Mutating an antibody against a Flavobacteriales thioesterase

The surface this antibody Fv covers on its target, a thioesterase from Flavobacteriales, is mostly loops, with a few helix and strand positions. All structures and effects on binding described here come from a computer model, not from experiment.

Target sequence: MKKNLTKLRVRYAETDQMRVVYHGNYAQYLEQGRTEWLRELGLSYKWMEENNIQLPVINLQINFKLPARYDDVICITTRLKEIPTIRISFEYEIHNQSNELLVTASTDLVFINTTTNKLMRAPNFLLEKLVK

Starting antibody: VH: EVQLVQSGAEVKKPGASVKVSCKASGYTFIFSSMHWVRQAPGQGLEWIGGILVLYSYTIYRRKFQGRVTMTADTSTSTVYMELSSLRSEDTAVYYCARGFKYSFDYWGQGTLVTVSS VL: DVQVTQSPSSLSASVGDRVTITCRSSQSLLDPEGKNQLSWYLHKPGKAPQLLIYEASTRFSGVPDRFSGSGSGTDFTLTISSLQPEDFATYYCMQSRYLPLTFGQGTKVEIK

Structure prediction before any mutation:
Amino acid sequence: MKKNLTKLRVRYAETDQMRVVYHGNYAQYLEQGRTEWLRELGLSYKWMEENNIQLPVINLQINFKLPARYDDVICITTRLKEIPTIRISFEYEIHNQSNELLVTASTDLVFINTTTNKLMRAPNFLLEKLVK
Amino acid sequence: EVQLVQSGAEVKKPGASVKVSCKASGYTFIFSSMHWVRQAPGQGLEWIGGILVLYSYTIYRRKFQGRVTMTADTSTSTVYMELSSLRSEDTAVYYCARGFKYSFDYWGQGTLVTVSS
Amino acid sequence: DVQVTQSPSSLSASVGDRVTITCRSSQSLLDPEGKNQLSWYLHKPGKAPQLLIYEASTRFSGVPDRFSGSGSGTDFTLTISSLQPEDFATYYCMQSRYLPLTFGQGTKVEIK
Repeated sequence: MKKNLTKLRVRYAETDQMRVVYHGNYAQYLEQGRTEWLRELGLSYKWMEENNIQLPVINLQINFKLPARYDDVICITTRLKEIPTIRISFEYEIHNQSNELLVTASTDLVFINTTTNKLMRAPNFLLEKLVK
Repeated sequence: EVQLVQSGAEVKKPGASVKVSCKASGYTFIFSSMHWVRQAPGQGLEWIGGILVLYSYTIYRRKFQGRVTMTADTSTSTVYMELSSLRSEDTAVYYCARGFKYSFDYWGQGTLVTVSS
Repeated sequence: DVQVTQSPSSLSASVGDRVTITCRSSQSLLDPEGKNQLSWYLHKPGKAPQLLIYEASTRFSGVPDRFSGSGSGTDFTLTISSLQPEDFATYYCMQSRYLPLTFGQGTKVEIK
């Protein structure tokens, strides 16, 4: 499956007095990675909003291996788990600048039509990009 | 409610070791850091170090490096601090304290460690 | 190590008095996100310390409104607007911007 690599620098506000990323802040790193993955396929969150689509997270799993530290440059590798249907599922790895594995994670999201407030299938635009 | 309950007072001779426990309840133990702070008689508060339980990751103040070990037992929700090669100047009340927003929100009741010959 | 110095070292006051304690740091405690990493604690003999203020000015949950913190950079103040009988204690500031974490020497507030 196509993957995206997103790099970002750990900010002071993301850490505690041990200078290590507070575990609750990893969700925003995963969001950044999947946002960039979607953007590369033309399915940005802005595009989805303009087309009455929401993509809420319904399941989040994070496995913590090693701490990320203040001012580390981390690389978020985001990949699609399987071809989307009503759900889209991502797998993530986060490495530091020394290529040590810090985190593995997964998310499940659902497509919602905001005008009907009901579940919908993955947009055909997305499915067409994945076949090619 | 958050509670930190420490082990009882200890009397030790110079050169010995002491191990103080801090049993935590009322919150998710593995996601918070735990720190140790001491107060010698007539003195202020002194930070010794901390442990991030999730990773067993420790940071010690330099003056204690090599003499202090912090560990955690997730099955009992207990943090331990062991201080070796005790000296008379190590006589103090030792507190455990939970990390919170670059501060310490809940503290144990304190453990008096007396080092005398 | 970053030094934090409290003033005064002790004071005598009566119930109802306004009390001001200062904490001066040898280095700025402002973090890259614009928060001041300075906290205040109350400590009574034989009891555990209690958090009053974190991030220089944010009251911890359950702390009475009479306690307030202010200041930025190197100069910080804890104010007790109307001293109550339970407020006679030693007060400490702590900086957490830099390792090692360091406390002020304490300010003892005694009944007059």

H: and L: mark the antibody's heavy and light chains, each numbered sequentially, and unprefixed residues belong to the target. Each design is made from and compared with the reference, the best design so far.

1. Problem: H:F31 rests against H23, and L:E33 against A13. What follows from H:F31->L with L:E33->Q? Solution: The model finds this design less likely to bind, so the starting antibody remains the reference. No reliable pose emerges, leaving no contacts to explain the loss or assign it to either mutation.

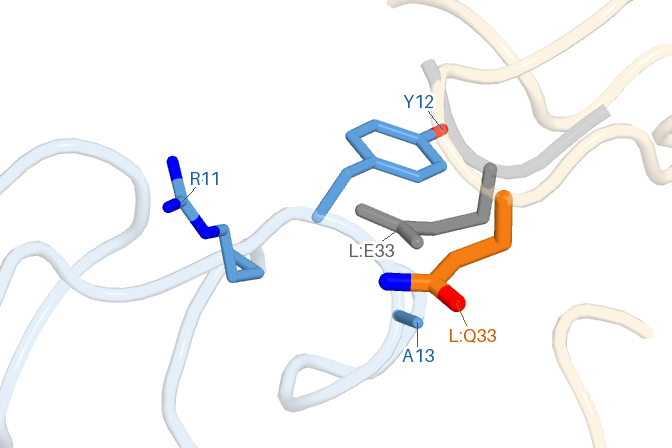
L:E33->Q is laid onto the reference pose near R11, Y12 and A13, with the old side chain gray, the new one orange and target residues blue. Throughout, dashed lines are the polar contacts of just the one model drawn; the description keeps to bonds found in a majority of the models.

2. Problem: H:F31 touches H23, and L:L101 touches Q17. How does H:F31->I with L:L101->I fare? Solution: Binding is less likely by the model, and the pose is uncertain. Both designs lacking the H:F31 ring lose ground, which may mean H23 prefers an aromatic neighbour, but neither isolates that change.

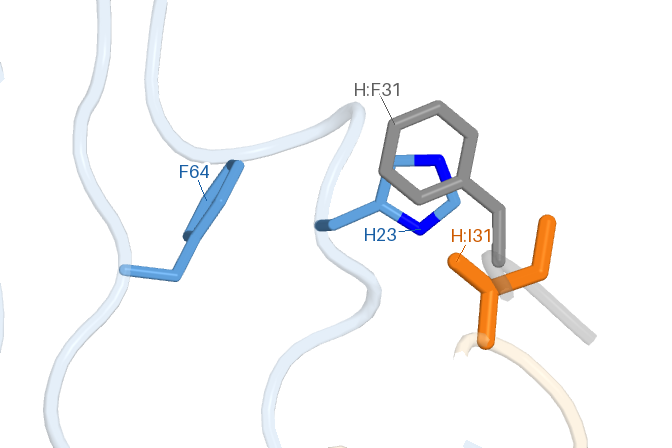
H:F31->I is shown with H23 and F64.

3. Problem: H:Y57 lies against M18 and V20 and hydrogen-bonds to R69. What does H:Y57->P do? Solution: It lowers the predicted likelihood of binding. The new contacts cannot be placed, but proline removes both an aromatic ring and a backbone NH, so it plausibly costs packing and distorts CDR-H2.

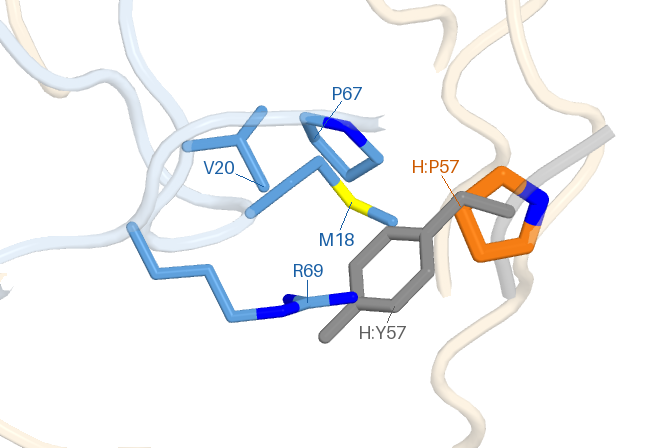
H:Y57->P is shown with M18, V20, P67 and R69.

4. Problem: H:Y55 spans F64, K65, L66 and P67, while L:L101 meets Q17. What comes of H:Y55->R with L:L101->I? Solution: By the model, this design is far less likely to bind, and it has no dependable pose. A charged arginine may be a poor substitute for a ring on this largely nonpolar stretch, though the light-chain mutation could contribute.

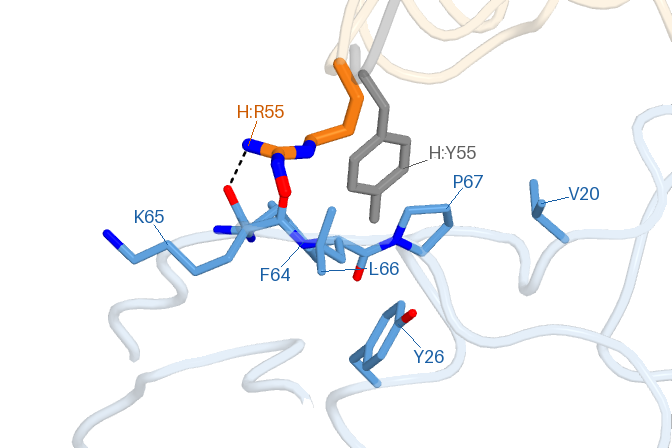
H:Y55->R is shown with Y26 and F64 through P67.

5. Problem: H:L52 makes a nonpolar contact with V20. What happens with H:L52->K? Solution: The design is more likely to bind, by the model, and becomes the reference. The lysine forms a salt bridge with D16 and lies against M18, while H:Y57 loses its hydrogen bond to R69. A hydrocarbon stem with a positive tip probably suits these neighbouring nonpolar and acidic groups, at least in this version of the antibody.

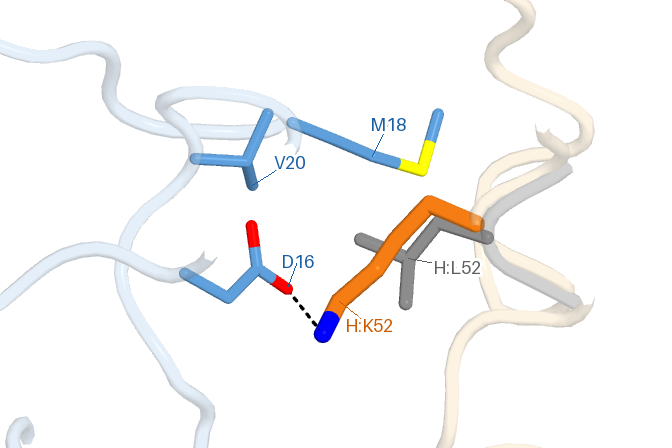
H:L52->K is shown with D16, M18 and V20.

6. Problem: H:Y55 covers F64 through P67, and H:Y57 touches M18, V20 and R69. What if H:Y55->F and H:Y57->F remove both hydroxyls? Solution: The modelled chance of binding is about the same, and the reference keeps its tyrosines. Both rings retain their partners, and H:F57 adds P67. Elsewhere, H:K52 reaches V20 and the L:S96 backbone hydrogen-bonds to R19. The rings appear to matter more than their hydroxyls.

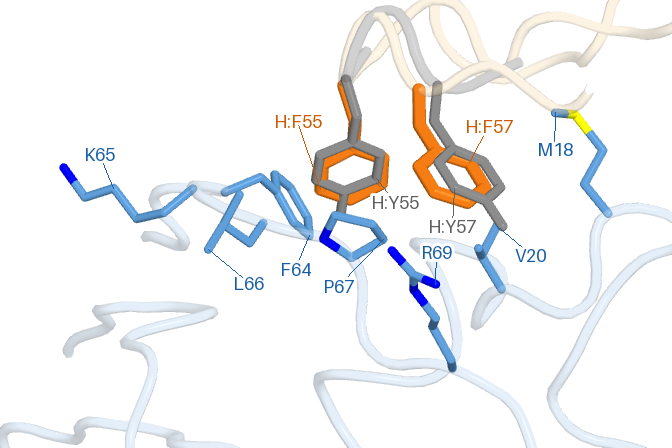
H:Y55->F and H:Y57->F are shown with M18, V20, F64 through P67, and R69.

7. Problem: H:H35 sits against Q17 and M18. How does the interface respond to H:H35->K? Solution: The model rates binding as less likely, and the histidine stays. Without a trustworthy pose the cause is a guess, but a long, charged side chain may lack room or an acidic partner here.

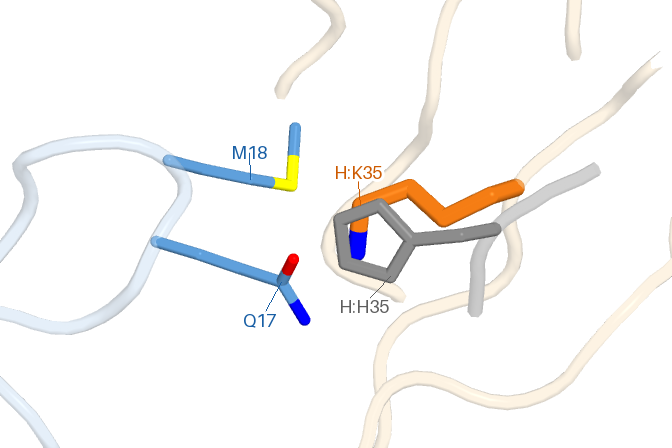
H:H35->K is shown with Q17 and M18.

8. Problem: H:Y102 contacts Y12, T15, D16 and Q17, hydrogen-bonding to the T15 side chain and the backbones of Y12, T15 and D16. L:L30 has no consistent target contact. What results from H:Y102->K with L:L30->Q? Solution: Binding becomes far more likely by the model, and both mutations enter the reference. H:K102 lies against Y12, D16 and Q17 and keeps the bond to the T15 backbone. L:Q37 now meets Y12 and H:K52 meets V20, while H:S33 leaves M18 and the L:R97 backbone loses its bond to Y12. Positive charge near D16 may help, although no new salt bridge appears. The contacts do not fully explain so large a gain, and neither mutation can take sole credit.

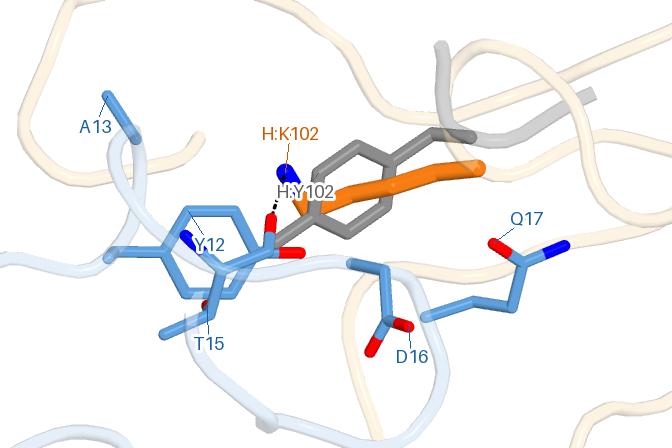
H:Y102->K is shown with Y12, T15, D16 and Q17.

9. Problem: H:K52 pairs with D16 and touches M18 and V20. What is the effect of H:K52->S? Solution: The model sees little change in the likelihood of binding, and the reference stands. Serine only grazes these residues, so the salt bridge seems dispensable now, perhaps because H:K102 also supplies positive charge near D16.

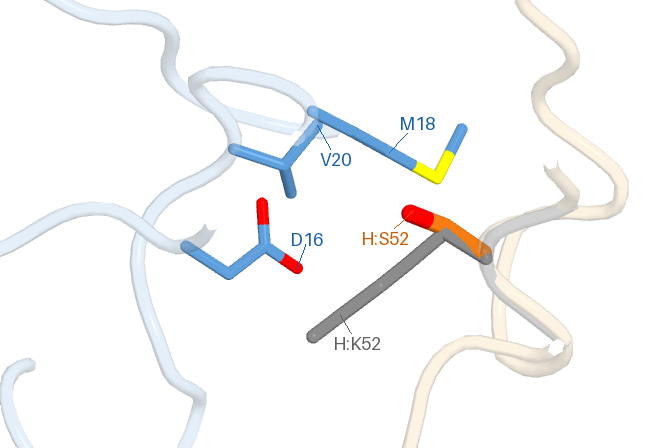
H:K52->S is shown with D16, M18 and V20.

10. Problem: H:G50 scarcely reaches M18, while H:Y55 lies along F64 through P67. Where do H:G50->F and H:Y55->I lead? Solution: They make binding far less likely, by the model, and no pose is convincing. Phenylalanine may crowd a space suited to glycine, isoleucine may cover less than the tyrosine ring, or both.

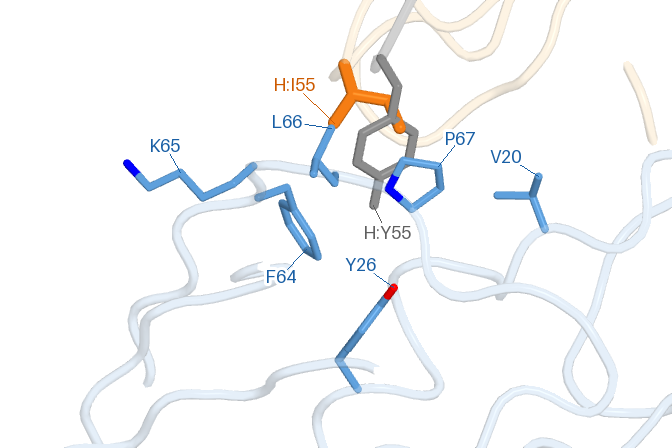
H:Y55->I is shown with V20, Y26 and F64 through P67.

11. Problem: H:K52 bridges to D16 and contacts M18 and V20, and L:P32 rests on Y12. What about H:K52->L with L:P32->E? Solution: This design is predicted to be about as likely to bind, and neither mutation is kept. Leucine retains only V20, while glutamate stays against Y12 and hydrogen-bonds to the Y12 and A13 backbones. H:S33 regains M18, and the like charges of L:R97 and R19 are no longer close. Gains may offset losses, or H:K52 may simply matter little now, as design 9 suggests.

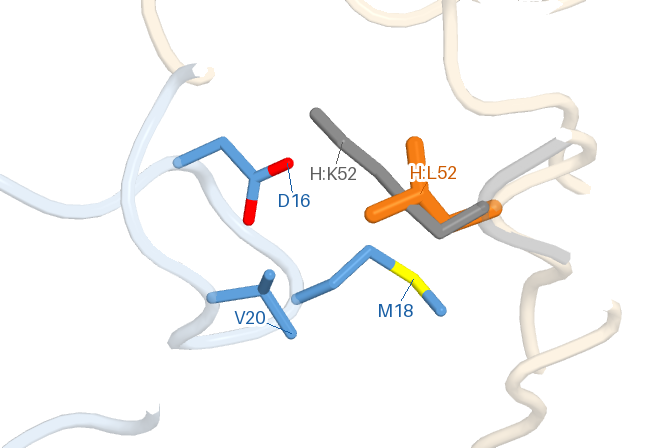
H:K52->L is shown with D16, M18 and V20.

12. Problem: H:T58 only brushes M18. What does the model make of H:T58->S? Solution: It finds binding roughly as likely as before, so threonine stays. Serine's contact with M18 is also marginal, suggesting that the missing methyl group contributes little.

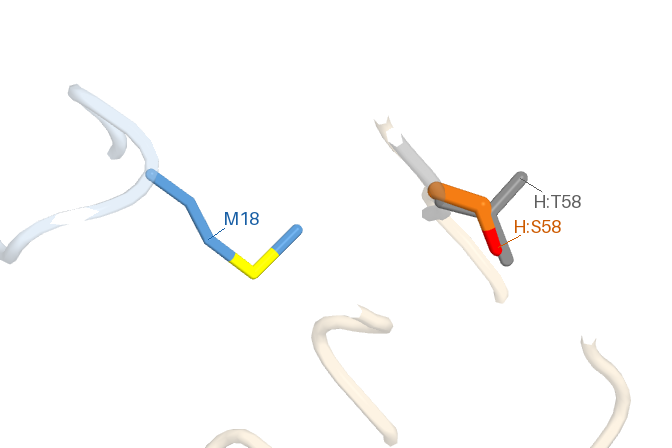
H:T58->S is shown with M18.

13. Problem: H:Y55 covers F64 through P67, and H:T58 sits at the fringe of M18. How do H:Y55->R and H:T58->E perform together? Solution: The predicted likelihood of binding falls sharply. Arginine touches F64 and P67 and hydrogen-bonds to Y26 and the L66 backbone, but packing against K65 and L66 is lost. New hydrogen bonds also join the H:F31 backbone to H23 and L:E33 to the Y12 backbone, and L:P32 meets Y70. Added polar contacts apparently do not make up for the ring, though the glutamate may share the blame.

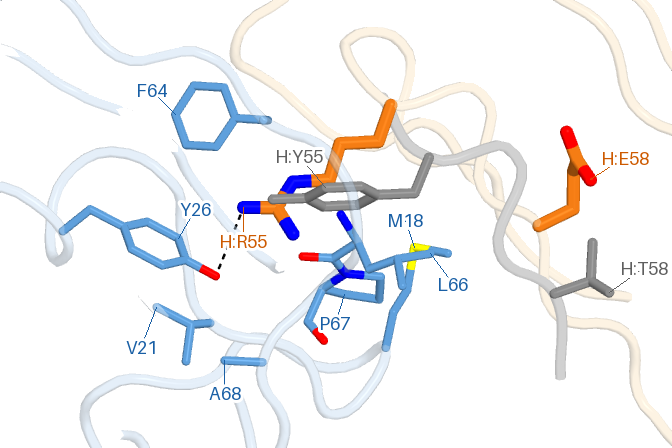
H:Y55->R and H:T58->E are shown with M18, Y26, F64, L66 and P67.

14. Problem: H:Y57 contacts M18, V20, P67 and R69. L:R97 leans on Y12 and bonds through its backbone to R19, whose like charge is nearby. What follows H:Y57->L with L:R97->L? Solution: The pair is less likely to bind, by the model, and is set aside. L:L97 keeps the packing and the bond without the charge, whereas H:L57 holds only R69. F64 also trades contact with H:Y55 for H:F31. Reduced coverage at H:L57 is the likelier cause, though it is not isolated.

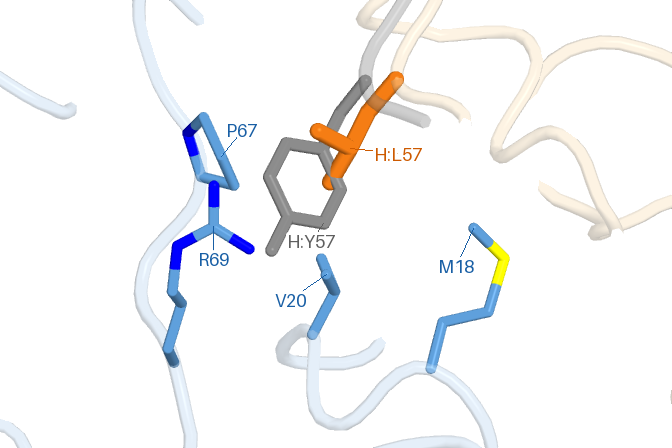
H:Y57->L is shown with M18, V20, P67 and R69.

15. Problem: H:G99 lightly grazes Q17, and L:R97 lies on Y12 with its backbone bonded to R19. What happens with H:G99->S and L:R97->K? Solution: The model judges binding less likely, leaving the reference unchanged. Serine still hardly meets Q17. Lysine keeps the R19 bond but leaves Y12, which also loses its bond to the L:S96 backbone. A looser fit around Y12 may explain the drop, although an effect of replacing glycine cannot be excluded.

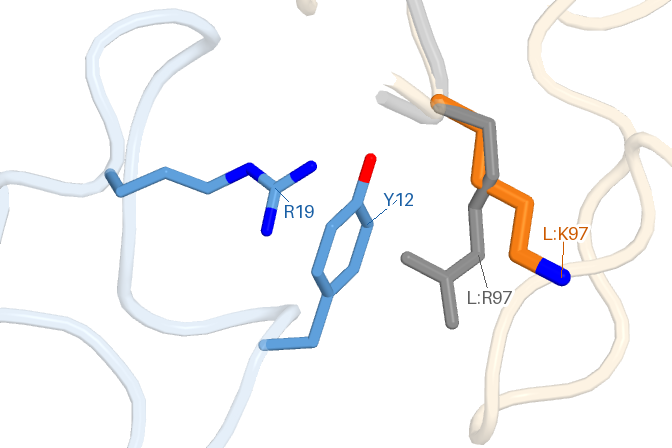
L:R97->K is shown with Y12 and R19.

The best overall is design 8, which carries H:L52->K, H:Y102->K and L:L30->Q. By the model it is far more likely to bind than the starting antibody, and its interface is predicted with moderate confidence.

Final antibody: VH: EVQLVQSGAEVKKPGASVKVSCKASGYTFIFSSMHWVRQAPGQGLEWIGGIKVLYSYTIYRRKFQGRVTMTADTSTSTVYMELSSLRSEDTAVYYCARGFKKSFDYWGQGTLVTVSS VL: DVQVTQSPSSLSASVGDRVTITCRSSQSLQDPEGKNQLSWYLHKPGKAPQLLIYEASTRFSGVPDRFSGSGSGTDFTLTISSLQPEDFATYYCMQSRYLPLTFGQGTKVEIK

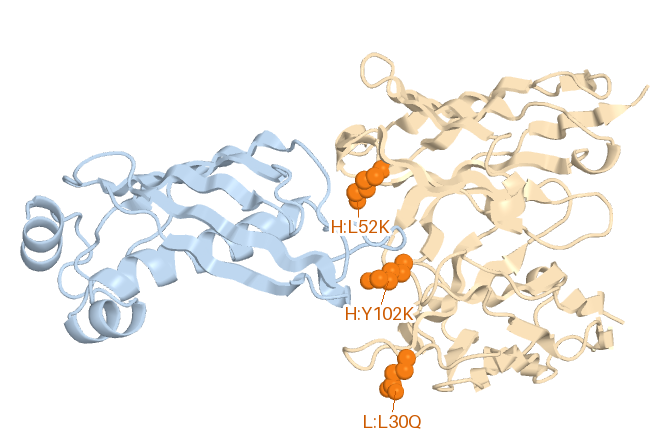
The final complex shows the target in pale blue, the antibody in pale orange and the side chains that differ from the start as orange spheres.

What, then, does this target want from a binder? The predictions favor aromatic rings at H:55, over F64 through P67, and at H:57, against M18, V20, P67 and R69. Tyrosine and phenylalanine serve about equally. They also favor positive charge near D16: lysine at H:52 helps on its own, but becomes replaceable once H:K102 and L:Q30, which together bring the largest gain, are present. On the light chain, they favor keeping Y12 enclosed by L:D31, L:P32, L:Q37, L:S96 and L:R97.

The predictions argue against proline at H:57 and lysine at H:35. Less certainly, because the evidence comes from paired mutations, they also disfavor nonaromatic residues at H:31 and H:55, leucine at H:57, and larger residues in place of the glycines at H:50 and H:99. Extra hydrogen bonds alone are a poor guide to predicted binding on this surface.